# Mutating a nanobody against ribosomal protein uL29

The target is the archaeal large ribosomal subunit protein uL29.

Target sequence: MAILRNKEIRSMNKDQLITKMADLNRELIKYRSQIAMGTLPENPGRIKLIKKTIAKIKTSMNNQQEEVKKSNA

Starting nanobody, numbered sequentially along the chain: QVQLQESGGGLVQPGGSLRLSCAASGDVSSILVMGWYRQSPGKQRELVATIINDGFPYHVYSVKGRFTISRENAKNAWYLQMNSLKPEDTGVYYCHAILLNTRRSWGQGTQVTVSS

Modelled complex:
């Protein structure tokens, strides 16, 4: 089950993509901490999905050929 | 809490180079994403570049190939190397962090002026 579909990633602006990557990395850090303490991950299949989704987002950000919109903090 | 301090701004001629530094203090291990934003007078603050804690860099199209974001873990410092500077790069450059606890932190800014 995909965390984000390619359609969804294509509709997100750069700030949304960066924020989503931060959220996914936050989840991954939580899983790494659990494993380091000797605890089995709650959902090991989700770790693979998170890594795949991060890779899809990185590819999308690298393939941007024009600036459609700019976000401000 | 994380505190960010920019440095390295200044006046430079078109075609010149500057290196901006962002020093982080406090709970620096909580930083997930570092970024550089800039703001010209009368305009909104805009993204320039980001780097994730896994080392993945992103640069907006207008600076790609000219600017490089990087990290030096030993010094808790992040850099923006700016080459081939243009007058349109003039503005106040801000360091920005997204933290583990979802909070965001901003530096106070450093002025970059590229005189035509």
């Amino acid at each position: 089950m995909a965390i984000l579909r390619n359609k969804e990633i294509r509709s997100m602006n750069k700030d949304q993509l960066i924020t989503k990557m931060a959220d996914l990395n936050r989840e991954l850090i939580k899983y790494r901490s659990q494993i380091a303490m000797g605890t089995l991950p709650e959902n090991p299949g989700r770790i693979k999905l998170i890594k795949k989704t991060i890779a899809k987002i990185k590819t999308s950000m690298n393939n941007q050929q024009e600036e459609v919109k700019k976000s401000n903090a | 809490q994380v505190q960010l301090q920019e440095s390295g701004g200044g006046l430079v001629q078109p075609g010149g180079s500057l290196r901006l530094s962002c020093a982080a203090s406090g709970d620096v291990s909580s930083i997930l994403v570092m970024g550089w934003y800039r703001q010209s007078p009368g305009k909104q603050r805009e993204l320039v570049a980001t780097i994730i804690n896994d080392g993945f860099p992103y640069h907006v199209y207008s600076v790609k190939g000219r600017f490089t974001i990087s990290r030096e873990n030993a010094k808790n410092a992040w850099y923006l190397q700016m080459n081939s500077l243009k007058p349109e790069d003039t503005g106040v450059y801000y360091c920005h962090a997204i933290l583990l606890n979802t909070r965001r932190s901003w530096g106070q800014g450093t002025q970059v002026t590229v005189s035509s």

All structures and changes in binding described here are computed predictions, not measurements.

## L100Y

Let's begin with L100Y, which is predicted to hurt binding badly. In the starting template, CDR3 residue L100 packs against target I29, while its backbone hydrogen-bonds to target R26. With tyrosine, no reliable binding pose emerges. The larger, stiffer ring may not fit where leucine does, so the template keeps L100.

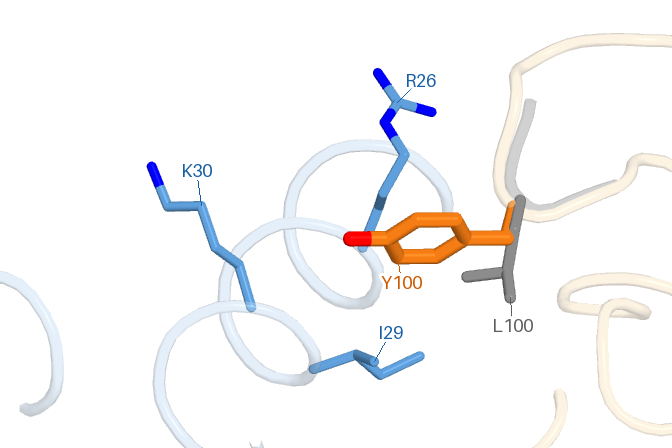
L100Y beside target R26, I29 and K30, with the old side chain in gray, the new one in orange and target residues in blue. In every panel, a dashed line is a polar contact in that particular model; a bond that most other predictions lack is treated as absent in the text.

## Y58I

Versus the template, Y58I is predicted to bind worse. Y58, in CDR2, rests against target K14 and M61, whereas the isoleucine variant cannot be placed with confidence. Isoleucine is hydrophobic, but it probably cannot reproduce the flat face a ring offers these long side chains.

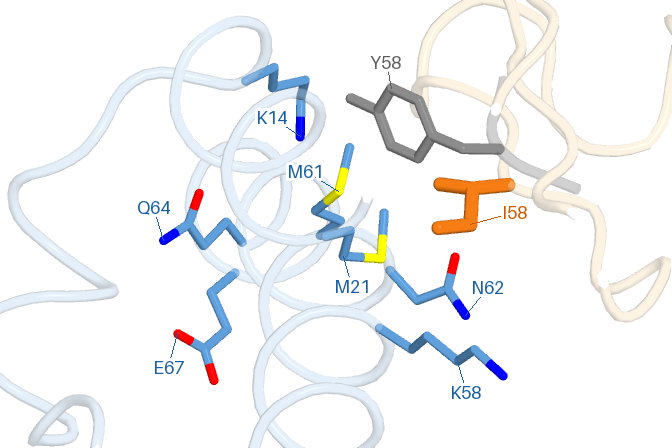
Y58I with target K14, M21, K58, M61, N62, Q64 and E67.

## N101L

N101L makes the nanobody a much weaker binder in the prediction. N101, in CDR3, only grazes target R26, yet leucine leaves the complex without a dependable pose. So small a contact does not explain the loss, and asparagine may instead matter for the loop's shape.

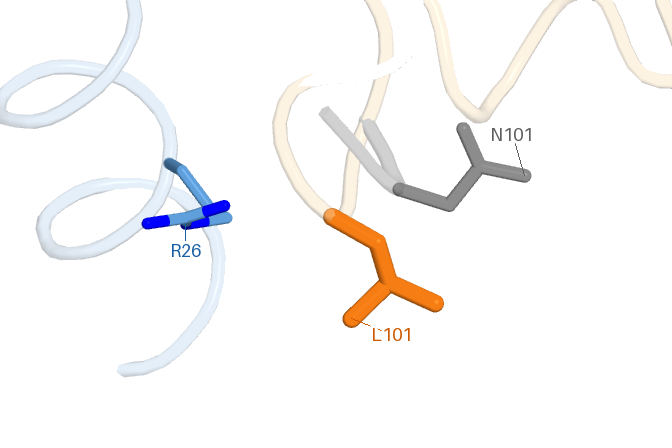
N101L near target R26.

## T102D

Relative to the template, T102D is expected to bind about the same. T102, in CDR3, packs against target R26. Aspartate forms a salt bridge with that arginine but also sits near the like charge of target D23, and the two effects may cancel. Elsewhere, binder L47 gains contact with target I18, and binder Y61 with target Q65. The mutation is not carried forward.

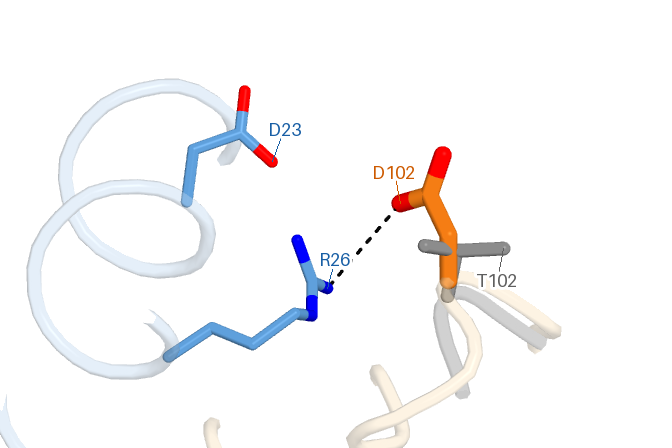
T102D with target D23 and R26.

## F56E

So how does F56E compare with the template? Its predicted binding is far weaker. F56, in CDR2, lies against target M21, K58, M61 and N62, and with glutamate the pose becomes uncertain. A negative charge might seem a good partner for a lysine, but the methionines and the lysine's hydrocarbon stem probably need a broad nonpolar surface.

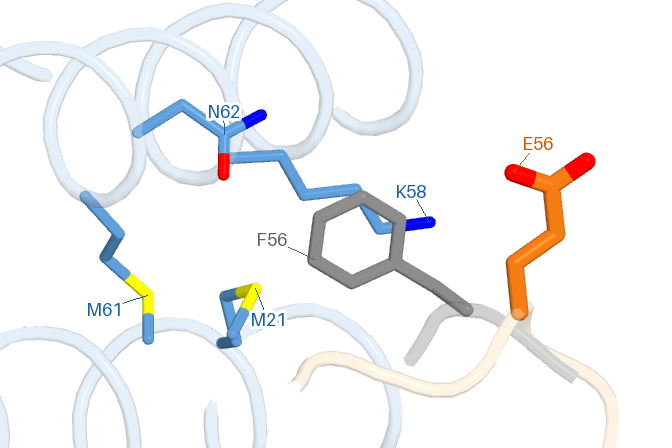
F56E with target M21, K58, M61 and N62.

## Y58N

Now consider Y58N, which greatly harms predicted binding. The tyrosine's packing on target K14 and M61 gives way to a complex with no trustworthy pose. Asparagine is short and polar where isoleucine is branched and nonpolar, so their shared shortcoming may be the missing ring.

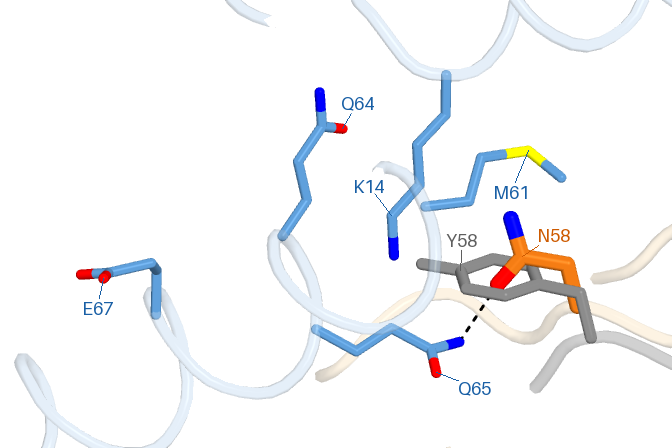
Y58N with target K14, M61, Q64, Q65 and E67.

## I52L

Against the template, I52L is predicted to bind better. This CDR2 position packs on target M21 both before and after, so the contacts alone do not account for the gain. Moving the branch one carbon outward may subtly adjust the local fit. This variant becomes the template.

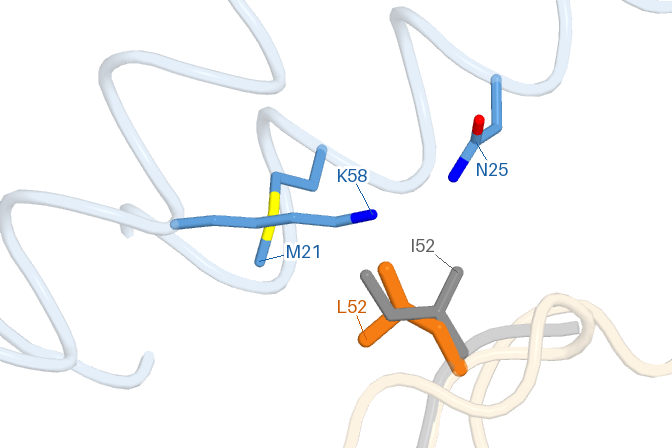
I52L with target M21, N25 and K58.

## L32P

L32P sharply lowers the nanobody's modelled affinity. L32, in CDR1, covers target A22 and R26, and the proline variant has no convincing pose. Proline shortens the side chain's reach, removes a backbone NH and restricts the loop, any of which could contribute.

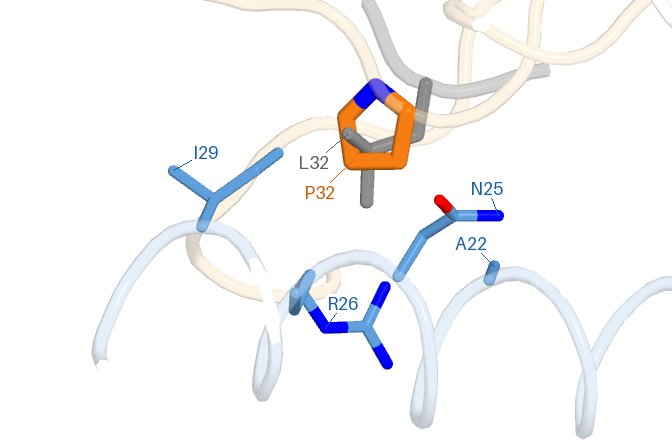
L32P with target A22, N25, R26 and I29.

## F56G

Compared with the template, F56G is expected to bind far worse. In the current template, F56 packs on target K58 and N62. Glycine removes the side chain entirely, and no reliable pose is found. Together with F56E, this suggests that the ring's surface helps seat CDR2.

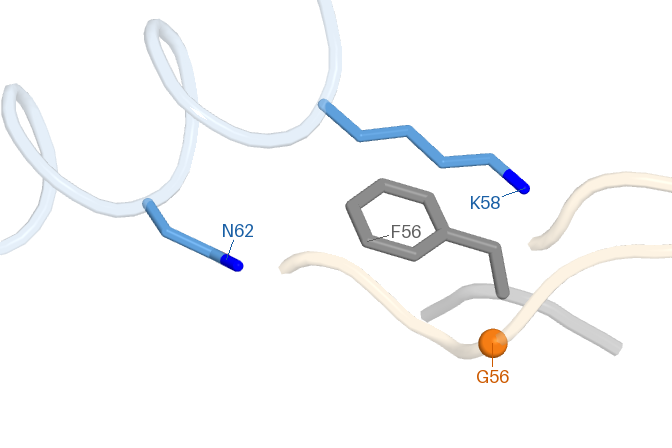
F56G laid onto the earlier design's pose, with target K58 and N62.

## N101P

Between the N101P variant and the template, the variant is by far the weaker predicted binder. N101 has no consistent target contact in this template, yet proline leaves the binding pose unresolved. Again the likely cause is indirect, perhaps a change in the CDR3 backbone.

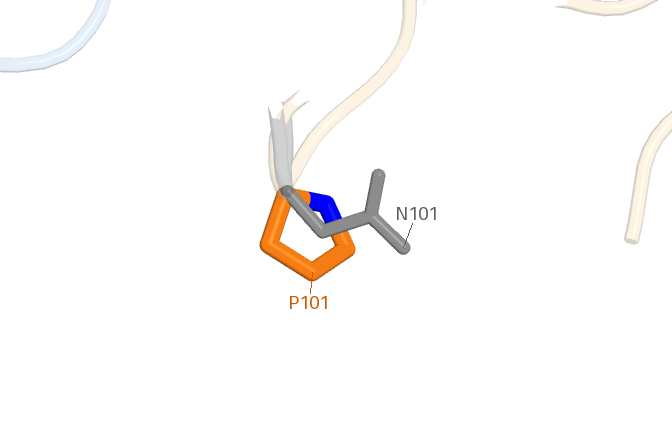
N101P, with no target residue close enough to be drawn.

## L52T

Next comes L52T, which leaves predicted binding essentially unchanged. Leucine packs on target M21, while the smaller threonine only brushes it. Binder F56 gains contact with M21, which may compensate. Threonine branches at the same carbon as isoleucine, so branching alone cannot explain the earlier I52L result. The template retains L52.

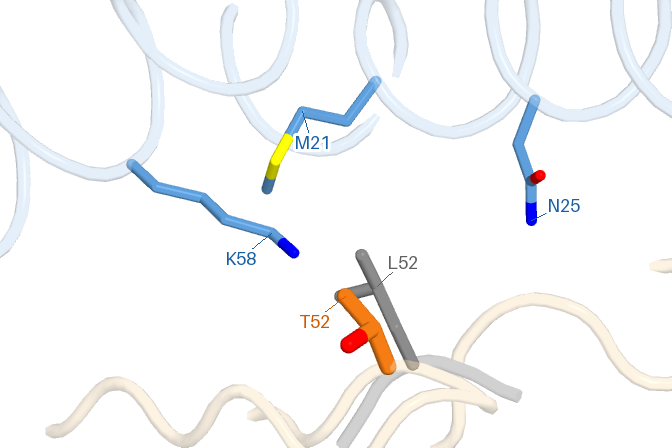
L52T with target M21, N25 and K58.

## L100S

Versus the template, L100S binds worse in the prediction. The backbone hydrogen bond to target R26 is present with either residue, so it does not explain the drop. Serine offers much less nonpolar surface near target I29, which leucine touches in the starting design. Taken with L100Y, this points to a preference for a medium-sized aliphatic side chain.

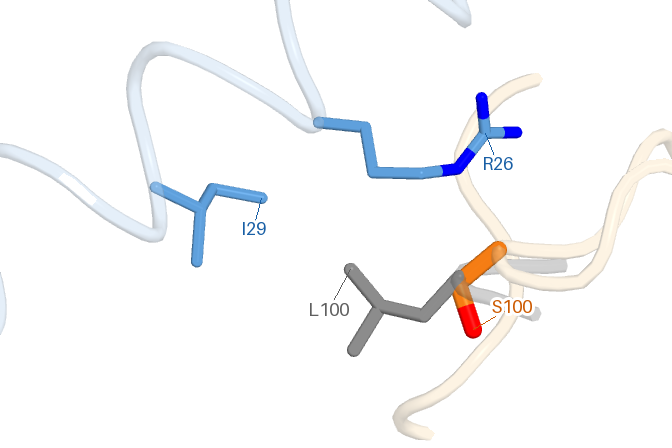
L100S with target R26 and I29.

## D54Q

D54Q makes the nanobody bind less well, as modelled. D54, in CDR2, forms a salt bridge with target K58. Neutral glutamine loses that pairing and only skims target N25. Binder F56 picks up contact with target M21, but this apparently cannot replace the charge attraction.

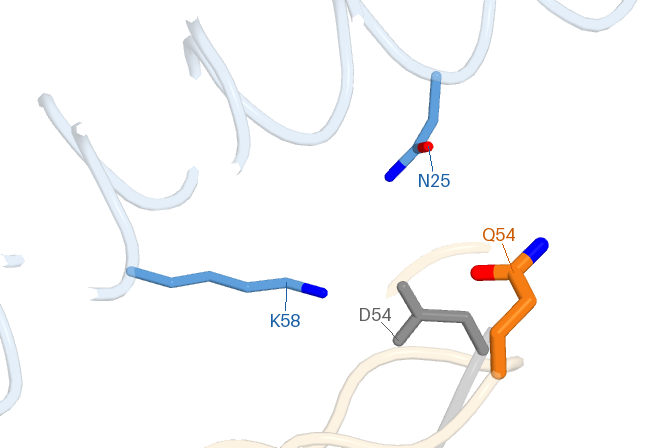
D54Q with target N25 and K58.

## T50V

Relative to the template, T50V is expected to bind better. Both residues pack on target I18 from CDR2. Valine has nearly the shape of threonine, with a methyl group in place of the hydroxyl, and a wholly nonpolar side chain plausibly suits the isoleucine better. T50V joins I52L in the template.

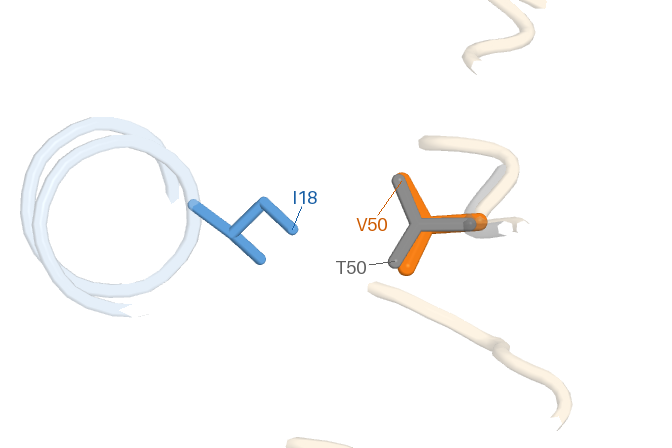
T50V against target I18.

## F56W

So, F56W versus the template: the variant is predicted to bind tighter. F56 packs on target K58 in this template, and tryptophan keeps that contact while also reaching target M61. Its larger ring system probably covers more of the nonpolar patch, consistent with the losses for glutamate and glycine. The template now carries T50V+I52L+F56W.

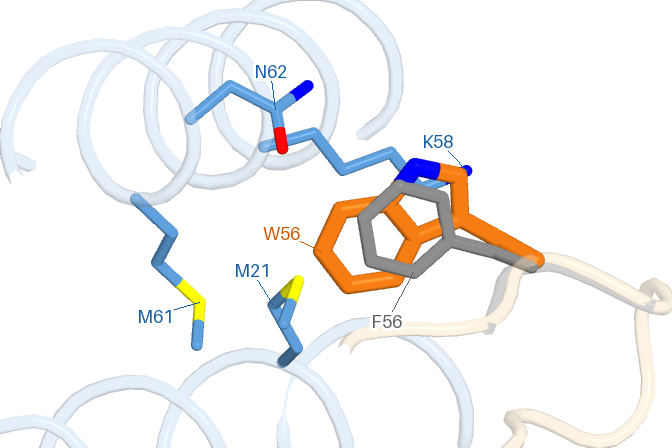
F56W with target M21, K58, M61 and N62.

## Y58H

Let's turn to Y58H, which makes no real difference to predicted binding. Y58 now packs on target K14, M61 and Q65. Histidine preserves this packing and adds hydrogen bonds to K14 and Q65, without a net benefit. Its tolerance, unlike isoleucine or asparagine, supports the idea that an aromatic ring is what counts. Y58 stays in the template.

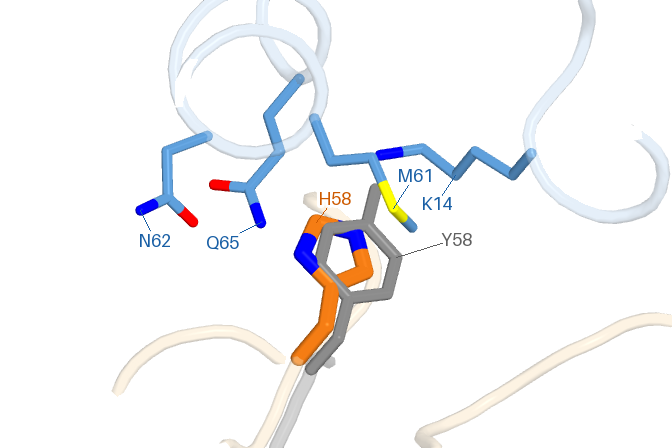
Y58H with target K14, M61, N62 and Q65.

## I98Q

Against the template, I98Q is predicted to bind about equally well. I98, in CDR3, packs on target A22, whereas glutamine hydrogen-bonds to target T19. Binder L32 also loses its contact with A22. The polar gain seems only to offset the lost packing, and I98 is kept.

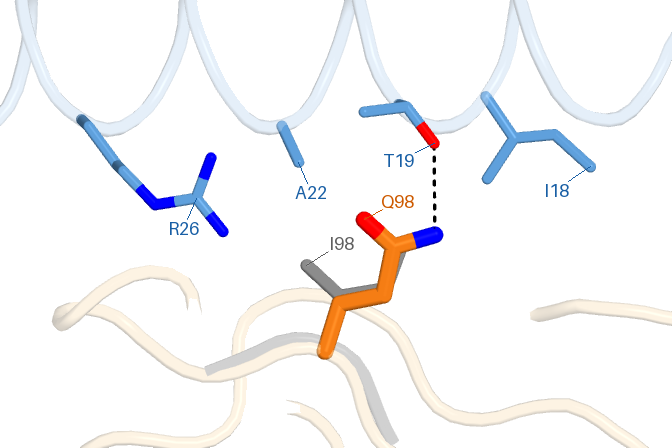
I98Q with target I18, T19, A22 and R26.

## N101G

N101G greatly weakens the nanobody's computed binding. Glycine, like asparagine, only grazes target R26, but binder L99 and L100 lose their backbone hydrogen bonds to that arginine. Binder L47 also loses target I18, while binder V33 gains target A22. These changes suggest that N101 holds CDR3 in shape for R26, a role that could also explain the leucine and proline results.

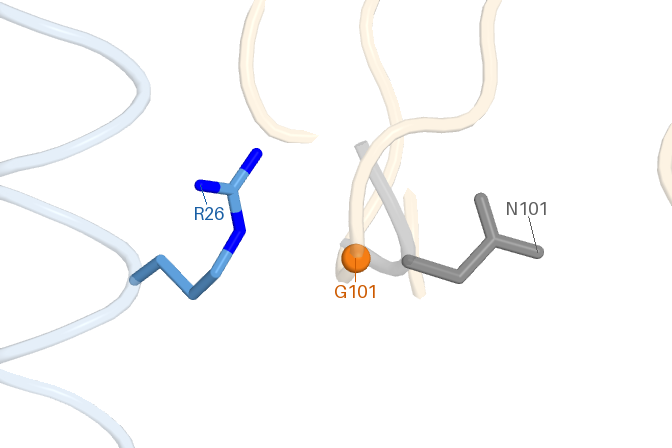
N101G near target R26.

## W56Y

Compared with the template, W56Y is expected to bind worse. Tryptophan packs on target K58 and M61, but tyrosine retains only K58, and framework residue L47 of the binder loses contact with target K14. Like phenylalanine, tyrosine may be too small to cover the patch as well. The template keeps W56.

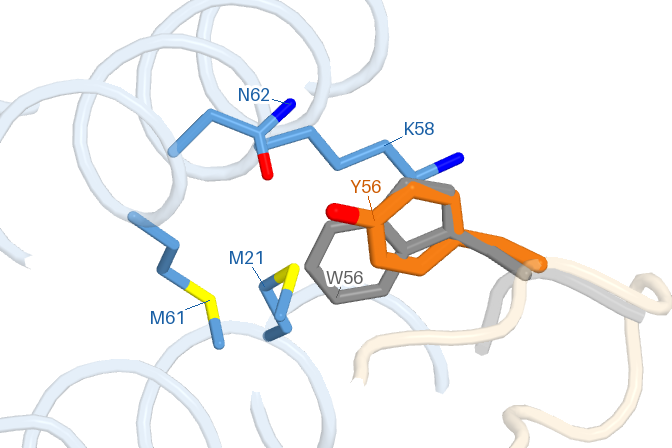
W56Y with target M21, K58, M61 and N62.

## The final design

The best design is T50V+I52L+F56W, with all its mutations in CDR2. It is predicted to bind far better than the starting nanobody, and its interface is modelled with confidence.

Final sequence: QVQLQESGGGLVQPGGSLRLSCAASGDVSSILVMGWYRQSPGKQRELVAVILNDGWPYHVYSVKGRFTISRENAKNAWYLQMNSLKPEDTGVYYCHAILLNTRRSWGQGTQVTVSS

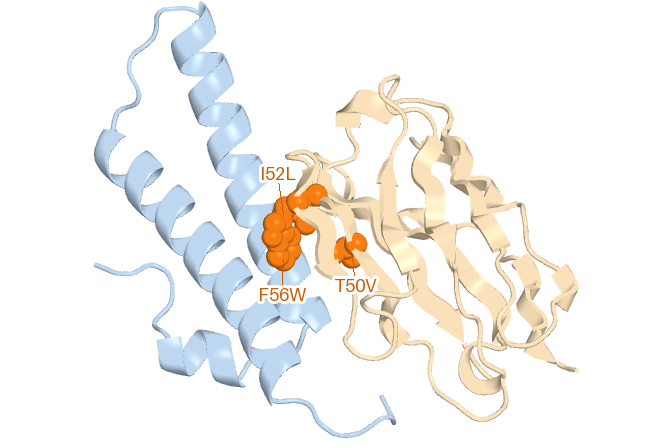
The final complex, with the target in pale blue, the binder in pale orange and the side chains that differ from the start as orange spheres.

## What uL29 wants from a binder

The predictions favor nonpolar coverage of the target's helical face. Target I18 is met by binder V33, L47 and V50, with valine preferred over threonine at position 50. Binder position 52 faces target M21 and does better with leucine than isoleucine, although threonine is tolerated. Position 56 favors tryptophan, spanning target K58 and M61, and position 58 favors an aromatic ring, tyrosine or histidine, against target K14, M61 and Q65.

Around target R26, the predictions favor keeping binder L32, L100 and N101. The leucines pack on target A22 and I29 respectively, while N101 appears to support the backbone hydrogen bonds from L99 and L100. Binder D54 supplies a useful negative charge opposite target K58. The final model also has hydrogen bonds from binder Y37, N53 and R104 to target D15, N25 and T19 respectively, though no variant tests them.

The changes to avoid, by these predictions, are removing the ring at binder position 56 or 58, neutralizing D54, placing proline at 32, putting tyrosine or serine at 100, and replacing N101 merely because it makes little contact. New polar contacts at 58, 98 and 102 bring no clear predicted gain, and the improvements come instead from conservative changes to nonpolar side chains already facing the target or from making such a side chain less polar.